# Mutating a minibinder against a betaproteobacterial sulfurase

The target was a sulfurase from Betaproteobacteria, possibly a single domain of it, and the starting design was a 65-residue minibinder. Every structure and outcome here was computed rather than measured, so effects on binding are at best plausible estimates.

Target sequence: MHIERLYIGLPDHCQVEHQRVELSAGAGIVGDRYFGRADEPGQNITLIEAEVLEAFALAHHRAIDFSISRRNVITRGLRLNELVGREFQLGGLRLRGVELCEPCAGLGQSLASAELPAPAIVRYFLRRGGLRADVLSSGTLSVGDGFLPSPAPAAA

Starting design: MDPSDYVRKTRKGFETGKMKKPDGVSSEKVIEMLEEAKPLYKDEEEHRKIIERGIAYFKEKKAKE

Folding the sequences together gives this model.
């Protein structure tokens, strides 16, 4: 259970791969196009499962490309949907899952083909589109960093 | 902002009873983005209803401005 890839999103929607990023509590990823957005919860950082992107690529005979998701953190071995409303740690840094991401319309349009129309792609990513989270502690997040659950809400 | 971001904000607005639009964005622009999202969710009844309600809401708000 670890971080597979890290991306920073630029204002022009380009995703730039990084080996390390800096998280600022309450603000998100330094350099990301949403950094400092706090008018509502869930704008600090986005995550998606590598397994979801790999299964999509396999099912539709496409090369695996983690950057298509436009999410910041590509995870391995995590069940992100279970983290909604829960605190957790990545690389020793504290995060809180807020809500599931909606599928990006650009994702559906950019991936569409004669055999796979955009609505079908959007449907695939419903409830598979990743997790919106807030950053609760500052520090460095690196590719390969591990996952630790906080005490489960039912146990806490 | 992506059209899906407008769908998300609209859904949250109805759920919380506090409908908002992004700062500096007109009601007409919100309607435009929701219309752009609509065909992508054509097979998803819940999302389609949220989008249609949102469009109606912002059309009424625009008319009162």
């Amino acid at each position: 259970m670890h971080i597979e890839r890290l991306y920073i999103g630029l204002p022009d929607h380009c995703q730039v791969e990084h080996q390390r990023v800096e998280l600022s509590a309450g603000a998100g990823i330094v350099g990301d196009r949403y950094f400092g957005r706090a008018d509502e919860p869930g704008q600090n950082i986005t995550l998606i499962e590598a397994e979801v992107l790999e299964a999509f690529a396999l099912a539709h005979h496409r090369a695996i490309d983690f950057s298509i998701s436009r999410r910041n953190v590509i995870t391995r071995g995590l069940r992100l949907n279970e983290l909604v409303g829960r605190e957790f740690q990545l690389g020793g840094l504290r995060l809180r899952g807020v809500e599931l991401c909606e599928p990006c319309a650009g994702l559906g349009q950019s991936l569409a083909s004669a055999e796979l129309p955009a609505p079908a792609i959007v449907r695939y990513f419903l409830r598979r589109g990743g997790l919106r989270a807030d950053v609760l502690s500052s520090g460095t997040l690196s590719v390969g960093d591990g996952f630790l659950p906080s005490p489960a809400p039912a146990a806490a | 902002m992506d059209p899906s971001d407008y769908v998300r904000k609209t859904r949250k607005g109805f759920e919380t009873g506090k409908m908002k639009k992004p700062d500096g964005v007109s009601s007409e622009k919100v309607i435009e983005m929701l219309e752009e999202a609509k065909p992508l969710y054509k097979d998803e009844e819940e999302h389609r209803k949220i989008i249609e309600r949102g469009i109606a809401y912002f059309k009424e708000k625009k008319a009162k401005e």

The binder's first helix presented Arg8, Lys9, Arg11 and Lys12 to an acidic patch formed by target Glu40, Glu99 and Glu102. Binder Asp2, Pro3 and Ser4 lay along the target stretch from Pro103 to Gly106. From the binder's second helix, Leu40 and Tyr41 rested against target Val122, while the following loop paired Asp43 and Glu44 with target Arg123. Mutations always refer to the binder, and each design was compared with the best so far, called the working design.

## 1. Asp2Trp

Asp2Trp was predicted to bind worse. In the binder's N-terminal loop, the aspartate had touched target Cys104 and Ala105 and hydrogen-bonded to the backbone of Ala105 and Gly106. A small carboxylate suits the exposed amides at the start of a helix. Tryptophan probably could not fill that role, and the model found no reliable placement for the variant.

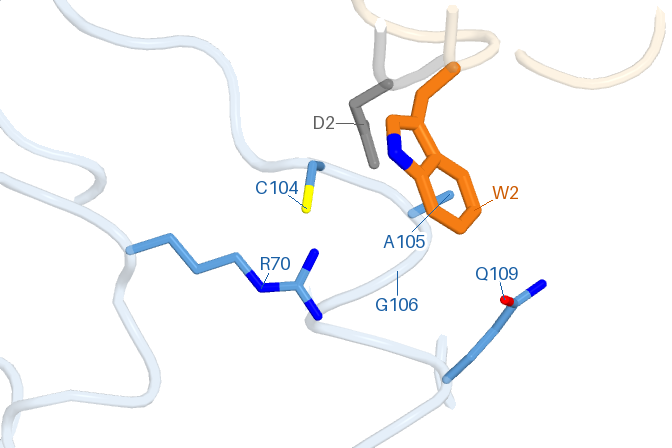
Asp2Trp near target Cys104, Ala105 and Gly106, with the old side chain in gray, the new one in orange and target residues in blue. Here and below, any dashes link polar atoms that lie close in one sampled model; the discussion ignores those that don't recur across predictions.

## 2. Asp2Val and Tyr41Phe

Asp2Val with Tyr41Phe underperformed in silico, and its position on the target was uncertain. Valine lacks the carboxylate that had engaged target Ala105 and Gly106. Phenylalanine keeps the ring that had met target Val122, but lacks the hydroxyl for bonding to the backbone of target Pro103. Either loss could have been responsible.

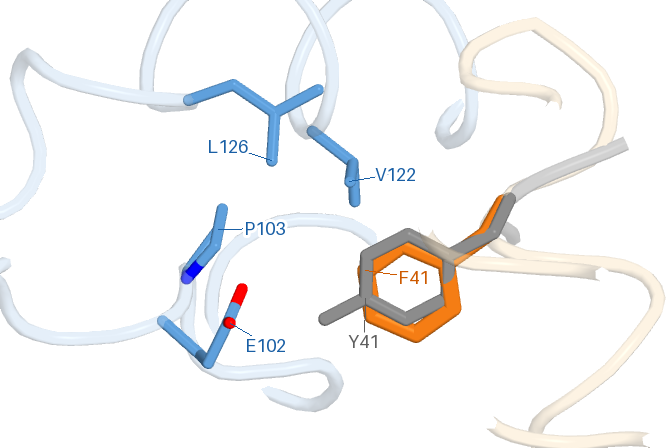
Tyr41Phe laid onto the earlier design's pose, near target Pro103, Val122 and Leu126.

## 3. Asp43Glu

Asp43Glu left predicted binding about the same and was not kept. Both acids formed a salt bridge with target Arg123, suggesting that this loop position could accommodate an extra methylene without profiting from it.

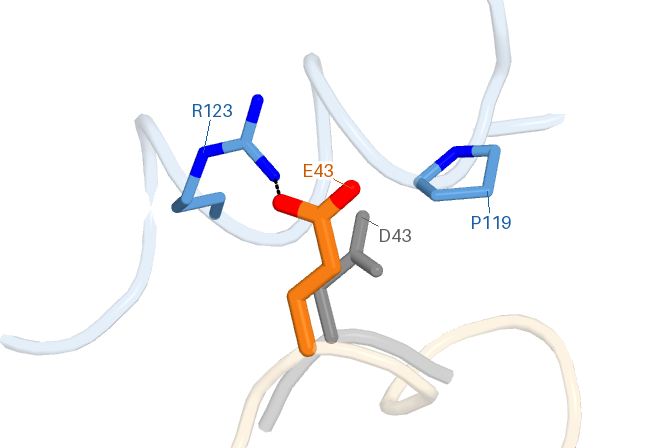
Asp43Glu beside target Pro119 and Arg123.

## 4. Ser4Phe and Arg8Gln

The combination of Ser4Phe and Arg8Gln, both in the first helix, was computed to be unfavorable. The serine had hydrogen-bonded to the backbone of target Pro103, and the arginine had formed salt bridges with target Glu40 and Glu99. The mutations removed a hydroxyl and a charge together, and without a trustworthy complex their effects could not be separated.

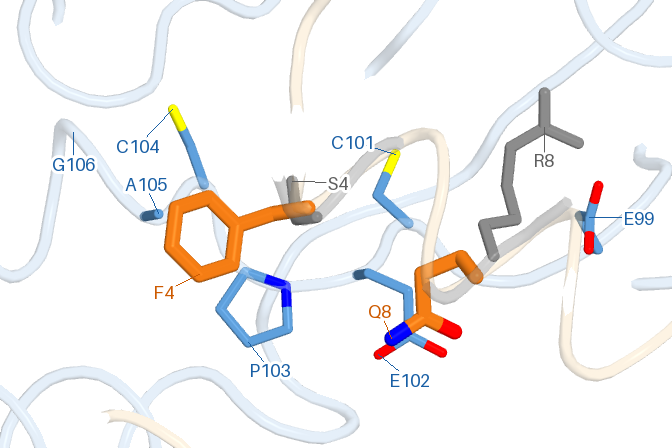
Ser4Phe and Arg8Gln overlaid on the earlier pose, with target Glu99, Glu102 and Pro103.

## 5. His47Arg

The predicted effect of His47Arg was negative. From the third helix, the histidine had hydrogen-bonded to target Glu102. Arginine could in principle pair with that acid, but no convincing binding arrangement emerged. Its longer side chain may have fitted poorly where a compact ring sufficed.

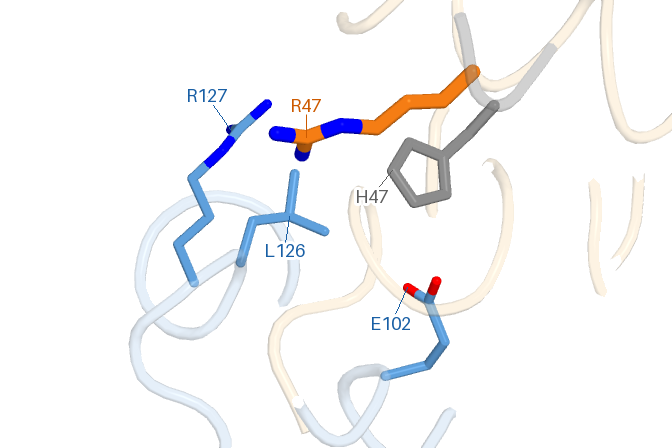
His47Arg placed on the earlier pose, near target Glu102, Leu126 and Arg127.

## 6. Arg8Gln

Arg8Gln alone made the design less likely to bind, by the model. The arginine had bridged target Glu40 and Glu99 while lying against target Glu102 and Arg132. Neutral glutamine would ease any repulsion from Arg132, but losing the salt bridges apparently mattered more. The variant's own contacts remained unresolved.

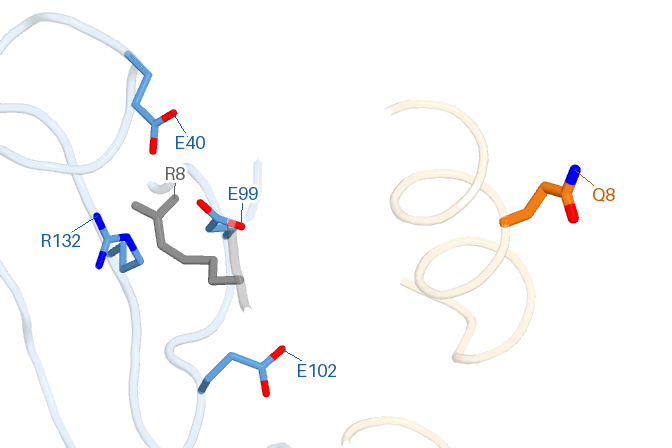
Arg8Gln superimposed on the earlier pose, among target Glu40, Glu99, Glu102 and Arg132.

## 7. Ser4His and Arg8Gln

Pairing Ser4His with Arg8Gln gave a design predicted to bind worse. Histidine, like the serine that had reached the backbone of target Pro103, can donate a hydrogen bond. It evidently did not make up for the missing arginine, and the binder could not be placed with confidence.

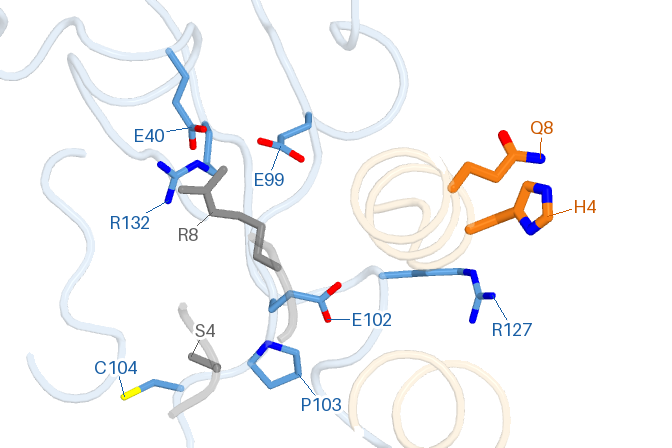
Ser4His and Arg8Gln laid onto the earlier pose, near target Glu40, Glu99 and Pro103.

## 8. Arg8Asp

Arg8Asp underperformed in silico and yielded no dependable complex. It put a short acid where arginine had paired with target Glu40 and Glu99, probably turning attraction into repulsion. Together with the glutamine result, this suggested a need for positive charge and reach at this position.

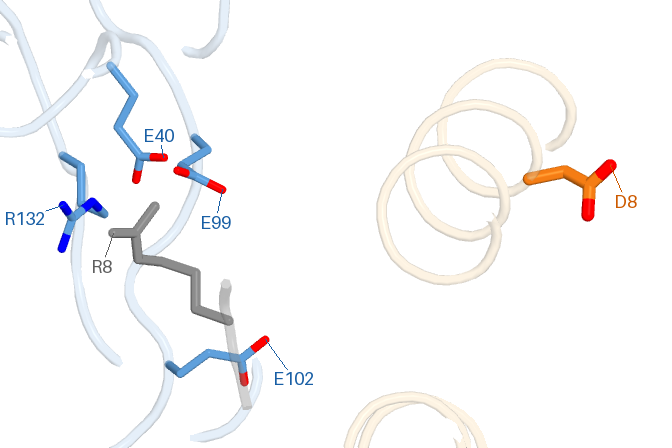
Arg8Asp overlaid on the earlier pose, with target Glu40, Glu99, Glu102 and Arg132.

## 9. Lys12Ile

Lys12Ile made little difference to predicted binding, so the starting sequence remained the working design. Isoleucine cannot reproduce the lysine's salt bridge from the first helix to target Glu99. That bridge may have been dispensable because binder Arg8 also engaged Glu99, although the variant's uncertain placement made this reading tentative.

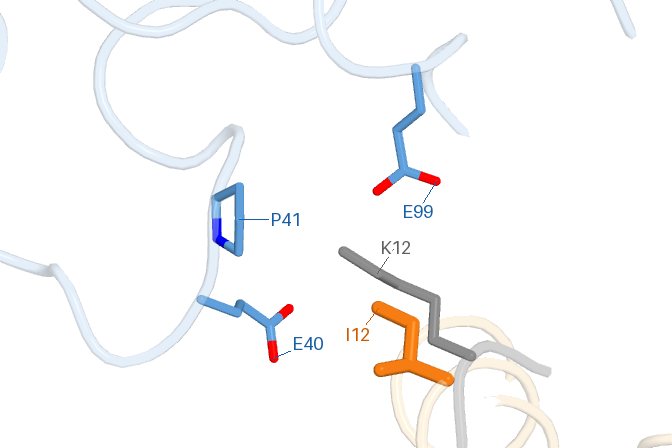
Lys12Ile near target Glu40, Pro41 and Glu99.

## 10. Val25Glu and Glu44Met

Val25Glu with Glu44Met was predicted to bind better and became the working design. Both positions lay in loops, and residue 25 had no lasting target contact before or after. Methionine at 44 gave up the salt bridge to target Arg123 but stayed against target Leu126, plausibly a better partner for a nonpolar side chain.

Elsewhere, binder Asp2 and Asp23 gained salt bridges to target Arg70 and Arg37, respectively, and binder Asp5 gained a hydrogen bond to target Tyr34. Binder Ser4 lost its bond to target Pro103, and binder Arg8 no longer leaned on target Glu102. Neither mutation could be credited alone.

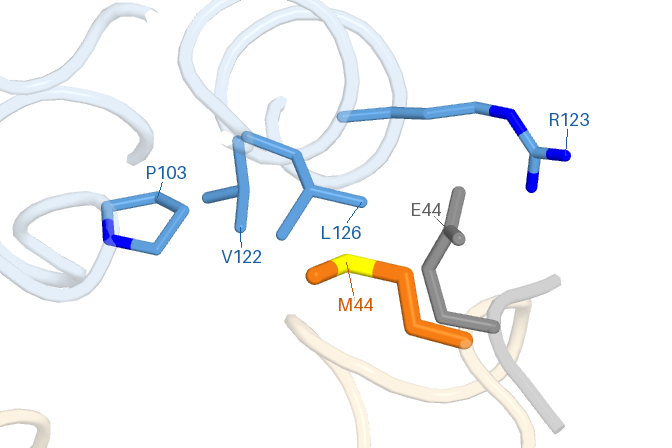
Glu44Met beside target Val122, Arg123 and Leu126.

## 11. Pro3Ile and Arg11Pro

Pro3Ile with Arg11Pro was computed to be strongly unfavorable, with no well-defined complex. Binder Pro3 had rested on target Ala105, and binder Arg11 had formed a salt bridge with target Glu102. Proline suits the start of a helix but tends to disrupt its middle, so the pair may have damaged the first helix as well as removing a charge.

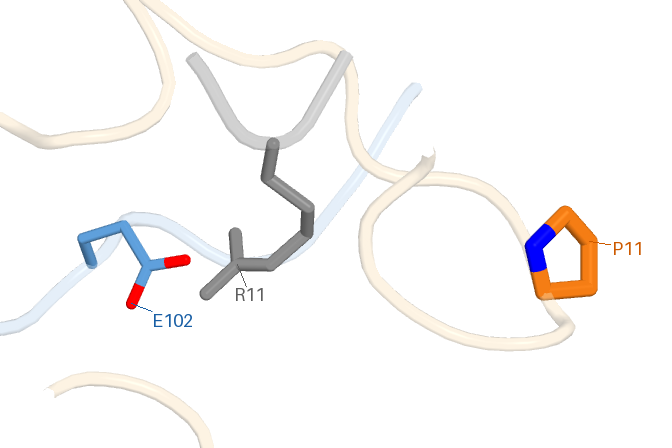
Arg11Pro placed on the earlier pose, opposite target Glu102.

## 12. Glu36Gln

The predicted effect of Glu36Gln was neutral, and it was set aside. The glutamate, in the second helix, had only grazed target Gln109, and glutamine made no persistent contact. Charge seemed to matter little at this edge of the interface.

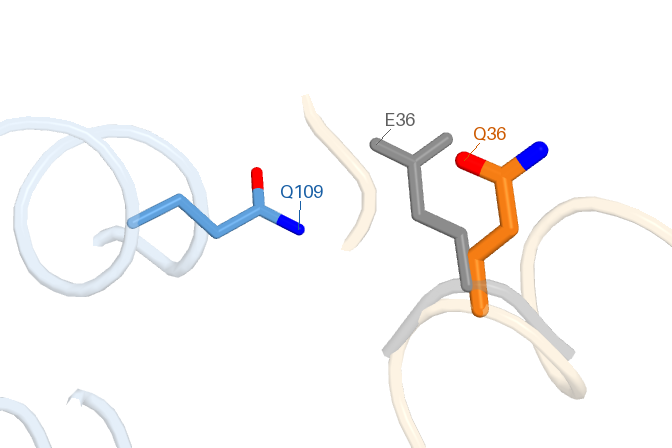
Glu36Gln near target Gln109.

## 13. Lys38Tyr

Lys38Tyr outperformed the working design by a wide margin in silico and was carried forward. Neither side chain at this second-helix position made steady contact with the target. Nearby, however, binder Leu40 gained packing against target Ala118 and Pro119, and binder Tyr41 gained a hydrogen bond to the backbone of target Ala105. Binder Lys42 lost its contact with target Pro119. The tyrosine may have settled the end of the helix into a better position, though the contacts did not show how.

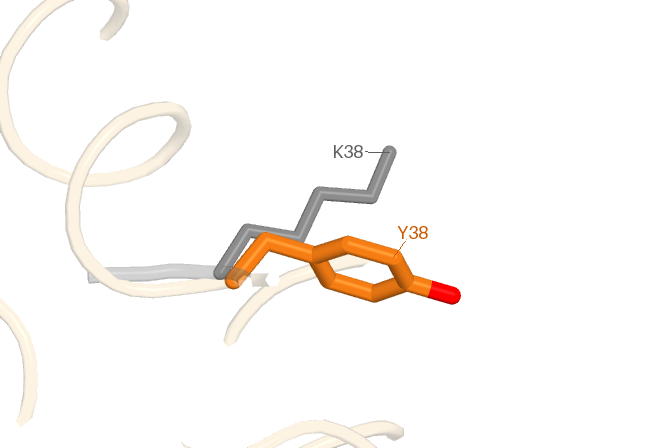
Lys38Tyr, with no target residue close enough to be drawn.

## 14. Thr10Val

With Thr10Val, the design was predicted to bind worse. Neither residue engaged the target consistently, so the contacts did not explain the result. Exchanging a hydroxyl for a methyl in the first helix may have affected the binder's own structure.

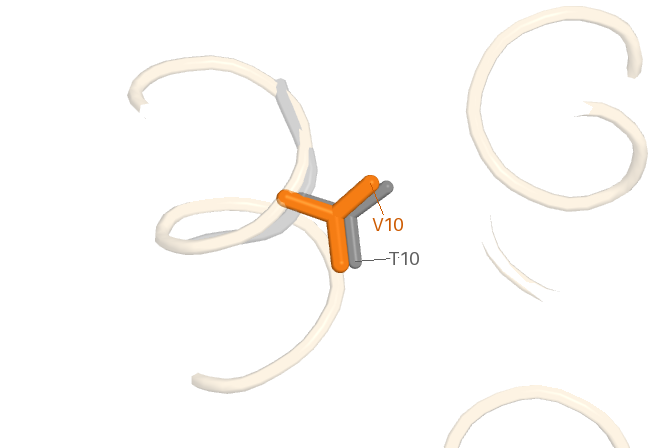
Thr10Val, with no target residue near enough to show.

## 15. Glu36Gln

Glu36Gln, now tested in the design carrying Tyr38, again left predicted binding essentially unchanged and was not adopted. As before, a faint contact with target Gln109 disappeared at no apparent cost.

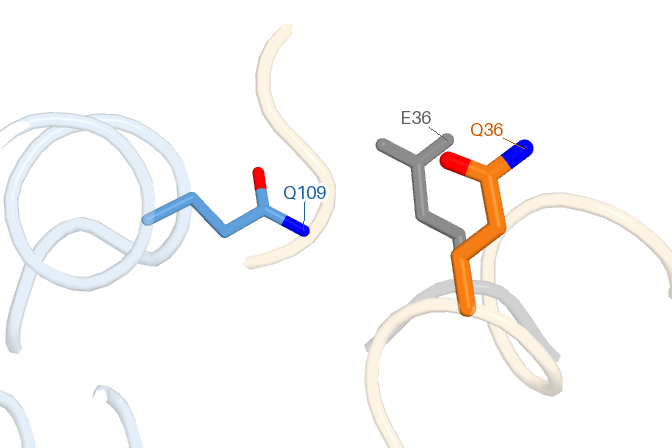
Glu36Gln alongside target Gln109.

## 16. Val7Ile

Val7Ile was computed to be favorable and joined the working design. Neither side chain held a contact with the target, but the salt bridge from binder Asp43 to target Arg123, also seen in the starting design, was regained. The extra methylene might have improved packing between the first helix and the rest of the binder, an indirect effect at most.

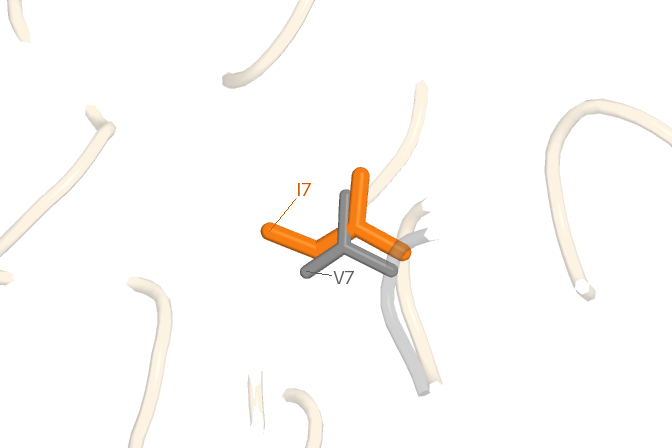
Val7Ile, with no target residue within drawing range.

## 17. Met44Gln

Met44Gln made binding less likely, by the model, and was dropped. In the working design, methionine lay against both target Arg123 and Leu126. Glutamine kept only Leu126, although binder Asp2 picked up contact with target Cys104. Since the two side chains are similar in length, the result suggested that methionine's nonpolar character mattered here.

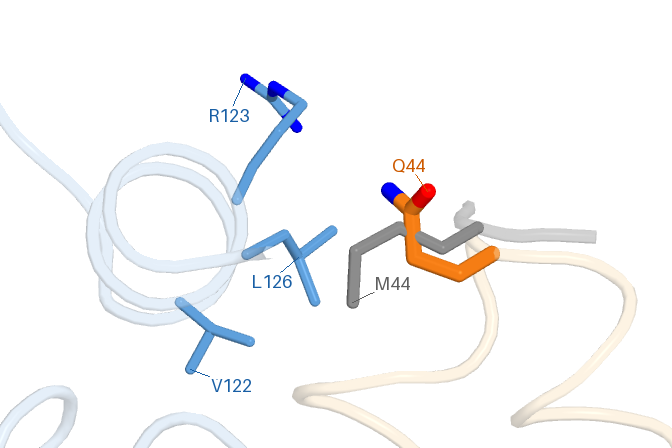
Met44Gln beside target Val122, Arg123 and Leu126.

## 18. Arg11Tyr

For Arg11Tyr, the predicted effect was negative, and arginine stayed. The salt bridge to target Glu102 vanished, and tyrosine found no stable partner on the target. Binder Asp2 gained contact with target Cys104, but this apparently did not offset the lost charge pair.

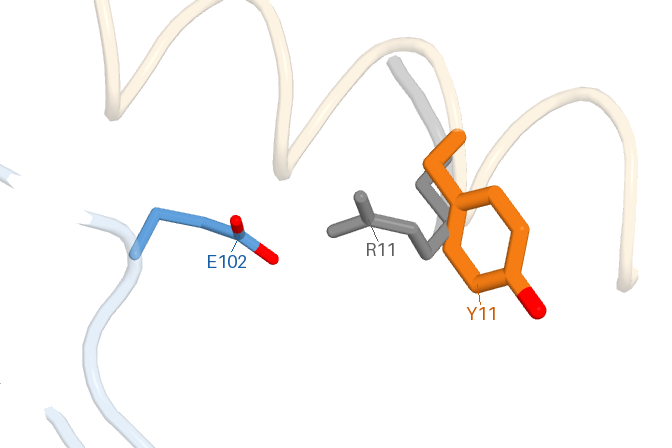
Arg11Tyr opposite target Glu102.

## The final design and what the target wants

The best design came from design 16 and carried Val7Ile, Val25Glu, Lys38Tyr and Glu44Met. It was predicted to bind far better than the start, with a confidently modelled interface.

Final sequence: MDPSDYIRKTRKGFETGKMKKPDGESSEKVIEMLEEAYPLYKDMEEHRKIIERGIAYFKEKKAKE

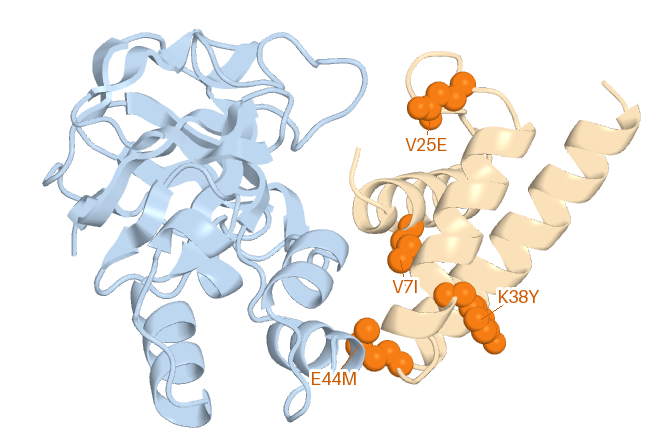
The final complex, with the target in pale blue, the binder in pale orange and side chains that differ from the start as orange spheres.

The predictions favored a positively charged first helix facing the target's acids, particularly binder Arg8 against target Glu40 and Glu99, and binder Arg11 against target Glu102. Binder Lys9 paired with target Asp39 and Glu40 but was never varied, while binder Lys12 seemed more replaceable. Around them, binder Asp5, Asp23 and Asp43 met target Arg132, Arg37 and Arg123, respectively.

The model also favored keeping hydrogen-bonding groups: binder Asp2 at the backbone of target Ala105 and Gly106, binder His47 at target Glu102, and possibly binder Tyr41, never changed alone, at the backbone of target Pro103 and Ala105. Nonpolar side chains suited the neighboring surface, with binder Leu40 over target Ala105, Ala118 and Pro119, and binder Met44 against target Arg123 and Leu126. Away from direct contact, tyrosine at binder position 38, isoleucine at 7 and threonine at 10 were preferred.

On the binder, the predictions argued against neutralizing or reversing Arg8, replacing Arg11, putting hydrophobic residues at position 2, lengthening His47 to arginine or making position 44 polar, and probably against proline in the middle of the first helix.